Designing a minibinder for a Streptomyces NAD(P)-binding domain-containing protein

The target, possibly a single domain of this protein, had the sequence: MARVAVLSAGSWGTTLAKVFADAGSDVSIHARRPGVVAEINVRHQNARYLPEVVLPDRFRATADPLEALAGARHAVLSIPAQALRANLAAWAPHIEPDAVVVSSMSACFSTRSVEDVADRGR

The starting binder, 84 residues long, had the sequence: DKKYLKELLALLAREDYHEGLIKALSKWIEDLRRRAEKAKSKEEREMYEFYALILELLRKEAIKKPADRNMKIEMRIIFKGIAQ

Here is the predicted structure of the unmutated complex.
């Protein structure tokens, strides 16, 4: 089973995570708020972005973005550019070497490209 | 791109949009794969391939289930993200 990491649980990220989970992927989405994590993991819901949708069991959330990234073949960076730059240095070492990285800034990054951006953004 | 979003929104306005949606997704997937083949960088190619993958998954789901309100919502959100 392919594993997909989504950072973080915004509208696009949550919807994309559901698309992959429905297709059979194991999805781990990063959500900062414990209430959102519990809503997803215990109640299998996200009423804010996907009202009346029951999320599949393989759709999981974590408050730890590094946990979400571990072992992922796809990493979706669904956060504003300012937050992305602030977090890239911490996240890049935990992105699998051959993972496909997709950003809401409309560019796919290789693992090497993400590490280069993080280094320069410091 | 914005083209796909505009086409999607026009399609979803129709009450009988479901069959048209499946045909449009097939057309858009093929176009994205052609764009990936013509891409000038690895990053651009991977972007188009990933968008094509997303649309393939959406098409597979649309074929399996009758269109509903959640499908419209998911399509709008996904295509808005792609258009950015």
């Amino acid at each position: 089973m392919a594993r997909v990491a989504v950072l973080s649980a915004g509208s696009w990220g949550t919807t994309l995570a559901k698309v992959f989970a429905d297709a059979g992927s194991d999805v781990s989405i990063h959500a900062r708020r414990p209430g959102v994590v519990a809503e997803i993991n215990v109640r299998h819901q996200n009423a804010r972005y996907l009202p009346e949708v029951v999320l599949p069991d393989r759709f999981r959330a974590t408050a730890d973005p590094l946990e979400a990234l571990a072992g992922a073949r796809h990493a979706v960076l669904s956060i504003p550019a300012q937050a992305l730059r602030a977090n890239l240095a911490a996240w890049a070492p935990h992105i699998e070497p051959d993972a496909v990285v997709v950003s809401s800034m409309s560019a796919c990054f290789s693992t090497r490209s993400v590490e280069d951006v993080a280094d320069r953004g410091r | 791109d914005k083209k796909y979003l505009k086409e999607l929104l026009a399609l979803l306005a129709r009450e009988d949009y479901h069959e048209g949606l499946i045909k449009a997704l097939s057309k858009w997937i093929e176009d994205l794969r052609r764009r990936a083949e013509k891409a000038k960088s690895k990053e651009e190619r991977e972007m188009y391939e990933f968008y094509a993958l997303i649309l393939e998954l959406l098409r597979k789901e649309a074929i399996k289930k009758p269109a509903d309100r959640n499908m419209k919502i998911e399509m709008r959100i996904i295509f808005k993200g792609i258009a950015q």

The site combined a hydrophobic stretch of target helix (W12, T15, L16, V19, F20 and A23) with strand residues such as H74 and V102. Charged K18 and D22 lay alongside, as did a loop running from Y49 to V53. The binder approached with its third and fourth helices. All structures and binding effects described here were computed by a predictive model, and none was measured in a laboratory. Each variant was made from, and compared with, the best design so far, called the incumbent.

The first variant combined L to Y at position 57, in helix 3, with I to W at position 78, in helix 4. The result was a large predicted loss. Binder L57 had rested on target V19, F20 and A23, and binder I78 on T15 and L16, but the variant could not be placed reliably on the target. The bulky rings may have been too much for these spaces, though neither edit could be blamed alone.

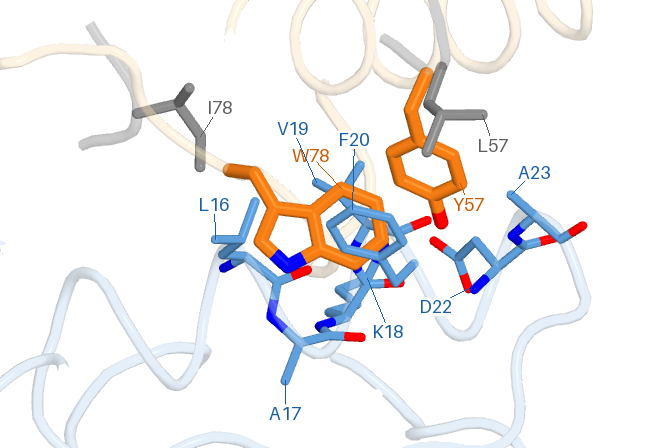
L57Y and I78W laid onto the earlier pose near target L16, V19, F20 and A23, with old side chains gray, new ones orange and target residues blue. The close-ups each come from a single predicted structure, whose polar contacts are dashed; the text counts only contacts that most of the models share.

L to N at position 9, in helix 1, was predicted to be advantageous. Neither side chain made steady contact with the target. Elsewhere, binder I54 gained packing on target F20, while binder E43 lost its packing on C108. The effect was presumably indirect, and the edit was carried forward.

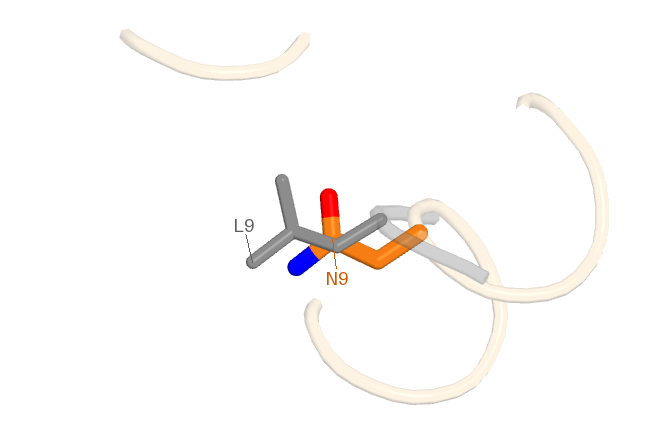
L9N, with no target residue close enough to be drawn.

Next came K to R at position 23, in helix 2, and E to R at position 61, in helix 3. Computed binding went up. Position 23 stayed off the interface. Binder E61 had only grazed the similarly negative target D22, whereas R61 formed a salt bridge with it, despite lying near positive K18. The charge reversal was the likelier cause, although it was not tested alone. Both edits joined the incumbent.

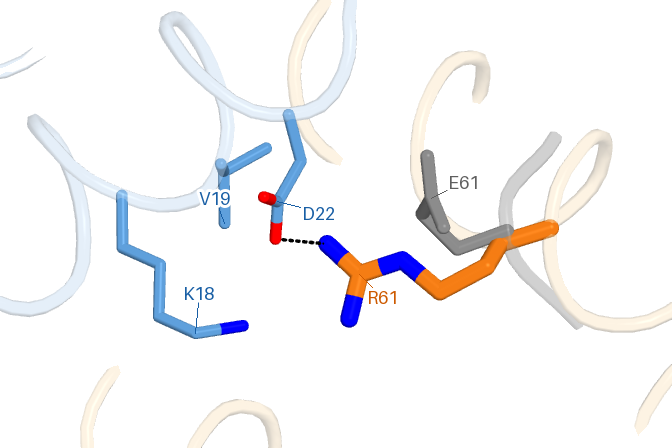
E61R beside target K18, V19 and D22.

I to R at position 73, in helix 4, left predicted binding about the same. The isoleucine had brushed target L50, and the longer arginine reached a hydrogen bond with the backbone of Y49. An exposed hydrogen bond competes with water, which may explain why it added so little. The incumbent stayed.

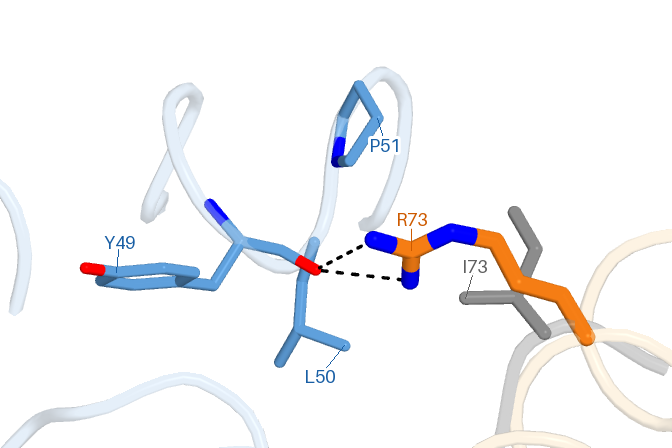
I73R next to target Y49, L50 and P51.

A variant with H to T at position 18 (helix 2), E to K at position 44 (helix 3) and I to V at position 78 was predicted to bind worse. Positions 18 and 44 had no steady target contacts before or after. The shorter V78 packed on target W12 in place of T15 and L16. The loss could not be assigned to any one edit, and the variant was dropped.

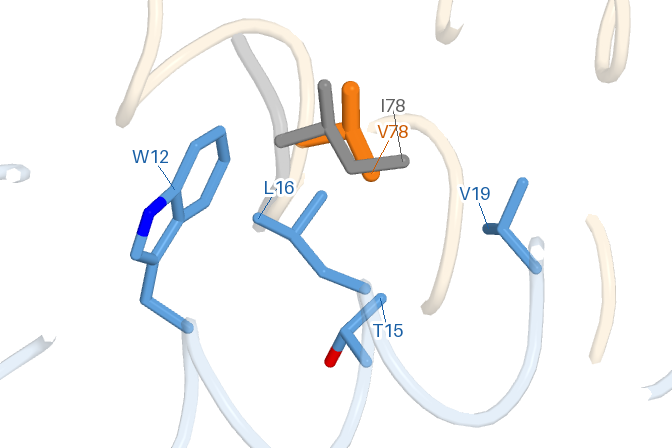
I78V among target W12, T15, L16 and V19.

Pairing E to K at position 44 with E to M at position 74, in helix 4, was expected to reduce affinity. K44 again lay off the interface. Methionine kept the glutamate's packing on target T15 and K18 and removed a like charge near D22, but could not form the salt bridge with K18. Binder I54 also lost target V19, and binder R69 lost a salt bridge with target E52. The missing charge pairs plausibly contributed, and neither edit was kept.

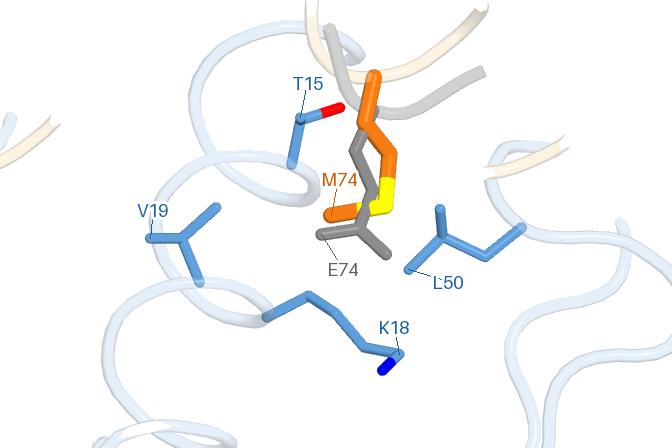
E74M near target T15, K18, V19 and L50.

E to K at position 44 and E to M at position 74 were then combined with I to R at position 73. This set was predicted to be tolerated, with no clear change from the incumbent, which remained. The K18 salt bridge and the packing of binder I54 on V19 were still missing, but R73 bonded to the target's Y49 backbone and binder R69 kept its bridge to E52. Since only R73 distinguished this variant from the previous one, it appeared to compensate here, perhaps by steadying contact with the loop.

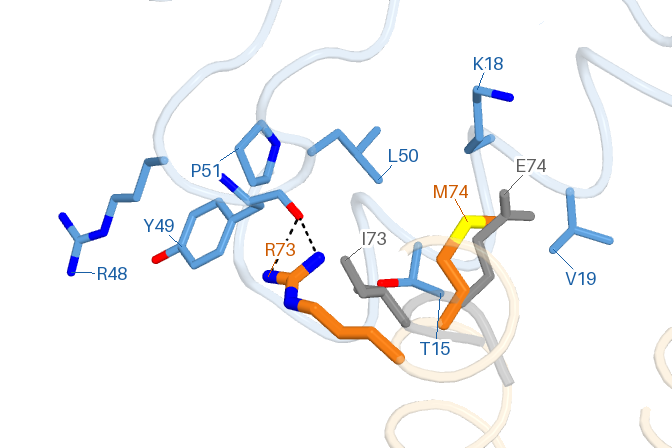
E74M and I73R with target T15, K18, Y49, L50 and P51.

With M to L at position 47, in helix 3, computed binding was essentially unchanged. Methionine had no steady partner in the incumbent, and leucine only skimmed target V102, while binder I78 lost its packing on L16. This exchange of similar hydrophobic residues at the rim was not adopted.

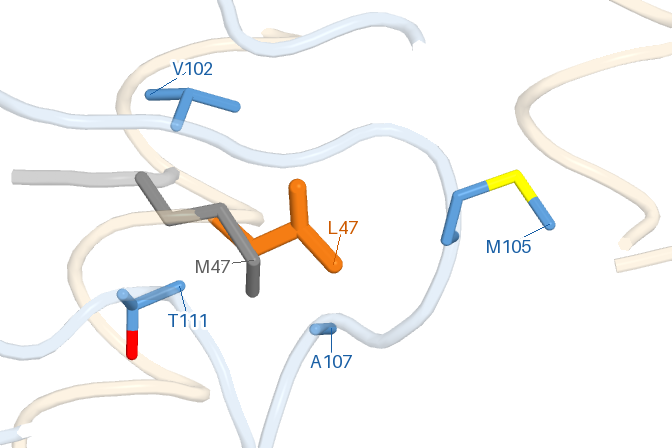
M47L near target V102, M105, A107 and T111.

Helix 3 then received E to D at position 46, L to F at position 57 and R to Y at position 61. Computed binding went down sharply. D46 made a new contact with target V100, but F57 kept only F20 and A23, losing V19, and Y61 replaced the D22 salt bridge with a hydrogen bond. Binder I54 moved from V19 to W12, while F50 lost L16 and L53 lost F20. As with Y57, a ring may have fitted poorly, though the lost charge could also have mattered. The variant was discarded.

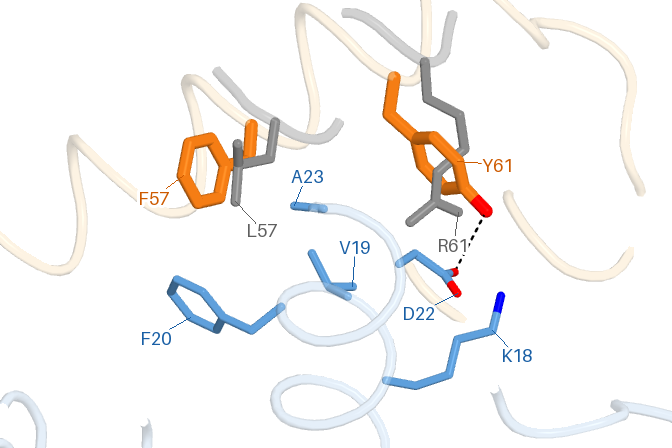
L57F and R61Y facing target K18, V19, F20, D22 and A23.

L to K at position 5, in helix 1, together with E to M at position 74, gave a large predicted loss. Position 5 had no steady target contact in either form. M74 retained only T15, losing K18 entirely, and the binder shifted on the target. Because other M74 variants had fared less badly, the lysine may have disturbed the binder's own fold. The incumbent was retained.

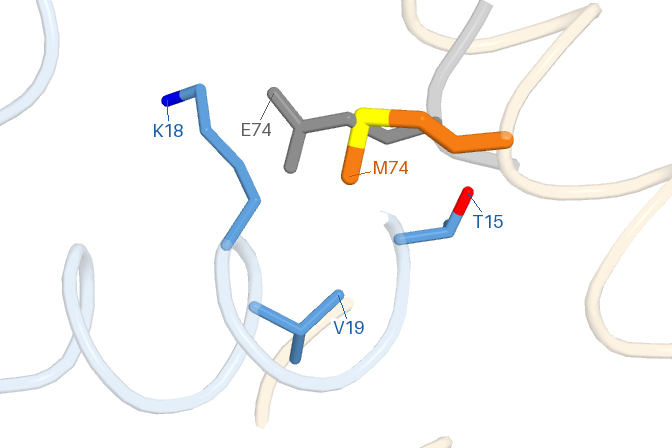
E74M beside target T15, K18 and V19.

In helix 4, I to Q at position 77 and I to L at position 78 were predicted to be severely damaging. Binder I77 had packed on target W12 and T15. Glutamine kept T15 and hydrogen bonded to S11 and the Y49 backbone, but let go of W12. L78 kept T15 and L16, while binder I54 lost V19. The new polar bonds apparently did not repay the lost hydrophobic packing, and both edits were left behind.

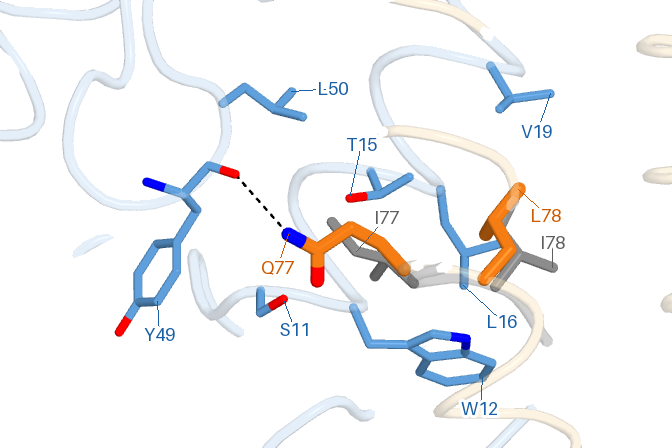
I77Q and I78L with target S11, W12, T15, L16 and Y49.

Another variant carried M to R at position 47, F to K at position 50 (helix 3) and G to Q at position 81 (helix 4). It was predicted to bind far worse and was set aside. Binder F50 had spanned target L16, F20, H74, V76 and V102, of which lysine retained only V102. Binder L53 and I54 both lost F20, and I78 traded L16 for W12. R47 found no steady partner, while Q81 packed on W12, which glycine had hardly reached. Putting a charge into a largely hydrophobic pocket was the most plausible cost.

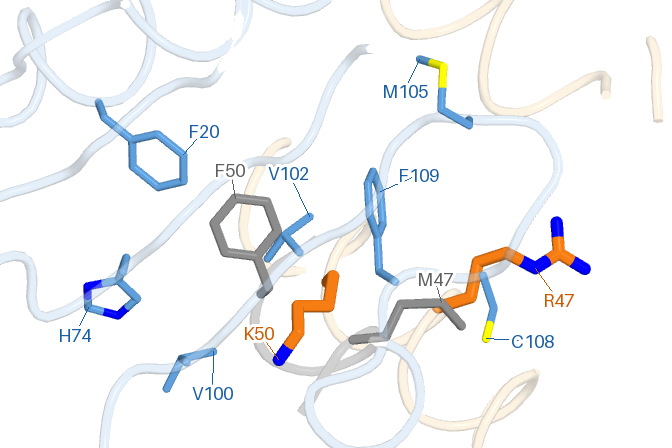
F50K and M47R near target F20, H74, V100, V102 and C108.

L to Y at position 53, in helix 3, with E to Y at position 74, produced a predicted loss. Y53 packed on target F20 as leucine had. Y74 added V19 to its packing on T15 and K18 but gave up the salt bridge. Although binder I78 gained a backbone hydrogen bond to W12, I54 lost V19 and F20, and R69 lost E52. The rings may have displaced useful neighboring contacts, and the incumbent stood.

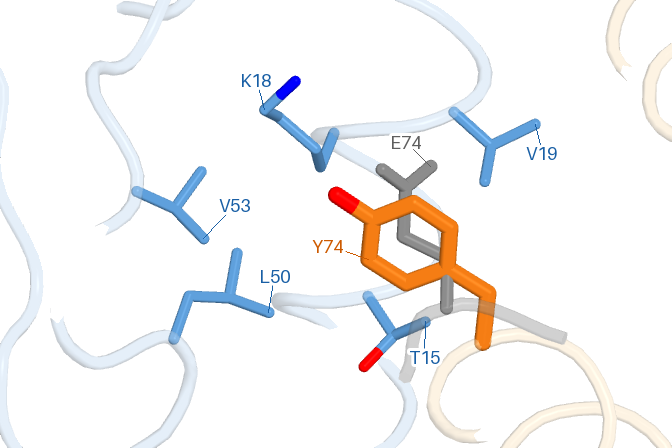
E74Y among target T15, K18, V19, L50 and V53.

F to L at position 50, I to W at position 73 and I to V at position 78 were together expected to reduce affinity. Binder L50 held target F20 and V102 but no longer reached L16, H74 or V76. W73 bonded to the Y49 backbone, and V78 exchanged packing on T15 and L16 for a backbone hydrogen bond to W12. Leucine probably underfilled the phenylalanine's pocket. None of these edits was carried forward.

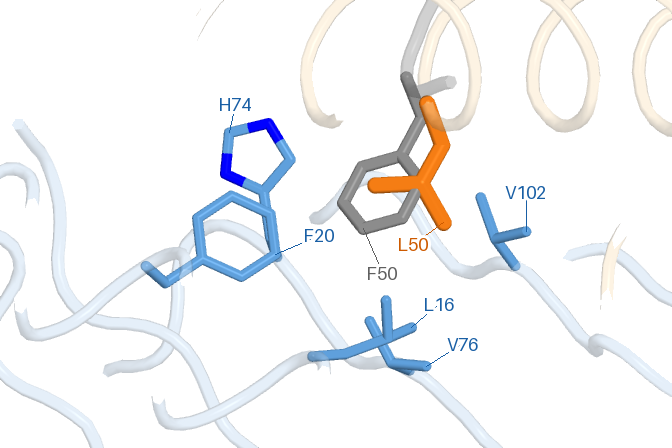
F50L against target L16, F20, H74, V76 and V102.

For Y to L at position 51, in helix 3, plus E to D at position 74, computed binding fell steeply. Binder Y51 had packed on target W12, which leucine scarcely touched. D74 preserved the glutamate's contacts, including the K18 salt bridge, while binder N70 lost V53. This pointed toward the missing aromatic contact, although the shorter acid might also have strained the fit. The incumbent was unchanged.

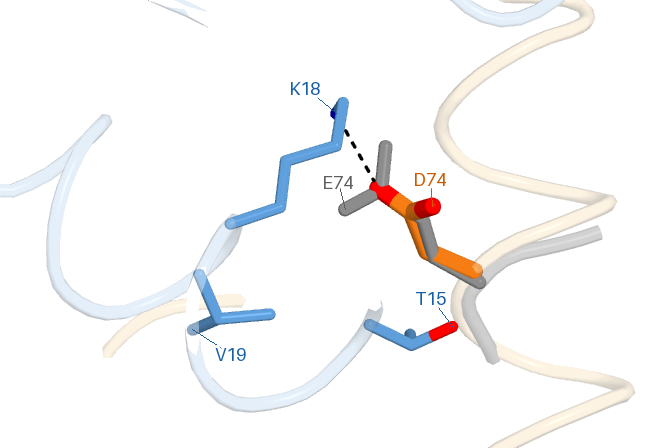
E74D next to target T15, K18 and V19.

D to M at position 1, at the binder's N-terminus, I to R at position 73 and I to M at position 82, in helix 4, gave a predicted gain. M1 stayed off the interface, and M82 lightly touched target W12, where isoleucine had made no steady contact. R73 bonded to the Y49 backbone and now also packed on P51. Binder I78 gained a backbone hydrogen bond to W12, while I54 lost V19. R73 alone had been neutral, so the benefit seemed to depend on its companions. This variant became the incumbent.

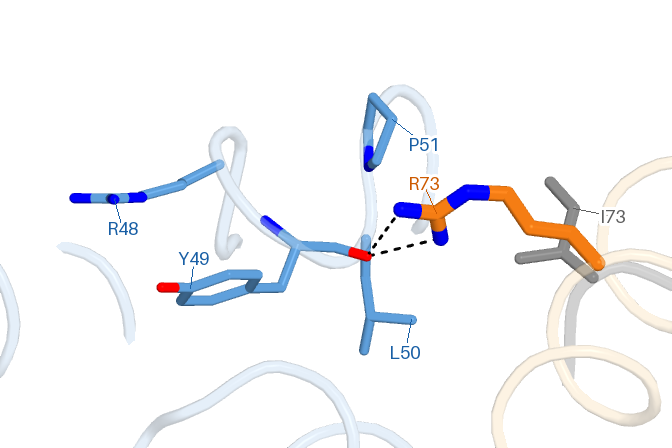
I73R alongside target R48, Y49, L50 and P51.

M to L at position 47, N to L at position 70 (helix 4) and I to V at position 78 were expected to enhance affinity. L47 packed on target S106, where methionine had only skirted S106 to C108. Position 70 moved from target V53 to E52. V78 lost T15 but kept L16 and the backbone bond to W12. Binder I54 regained V19, and R73 switched its hydrogen bond to the P51 backbone. L47 had been neutral alone and V78 had appeared in two losing variants, so L70 or the new background may have made the difference. All three edits were kept.

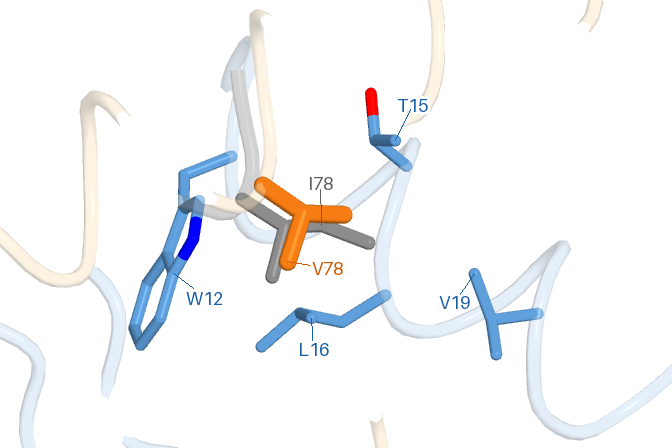
I78V near target W12, T15, L16 and V19.

That variant was the best overall, with a confidently modelled interface, and it was predicted to bind far better than the starting design.

Its sequence was: MKKYLKELNALLAREDYHEGLIRALSKWIEDLRRRAEKAKSKEERELYEFYALILELLRKRAIKKPADRLMKREMRIVFKGMAQ

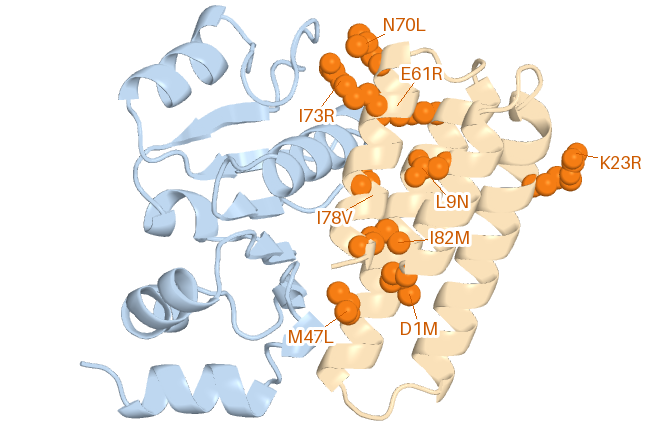
The final complex, with the target pale blue, the binder pale orange and side chains that differ from the start as orange spheres.

Taken together, the predictions favored a hydrophobic center. Binder F50 filled the pocket formed by target L16, F20, H74, V76 and V102, while aliphatic L53, I54, L57 and L58 covered the helix face around V19 and F20. Target W12 was best served by aromatic Y51 and hydrophobic I77, with valine or isoleucine at position 78 against L16. Around this center, the predictions favored complementary charges: binder R61 for target D22, E74 for K18 and R69 for E52. Arginine at position 73 and leucines at positions 47 and 70 suited the rim, though their gains came only in combination with other edits. The changes to avoid, all inferred from variants with several edits, were rings at position 57, tryptophan at 78, smaller or charged residues at 50, loss of the ring at 51 and a polar residue at 77. Replacing E74 never brought a predicted gain, and new hydrogen bonds did not rescue variants that gave up central packing.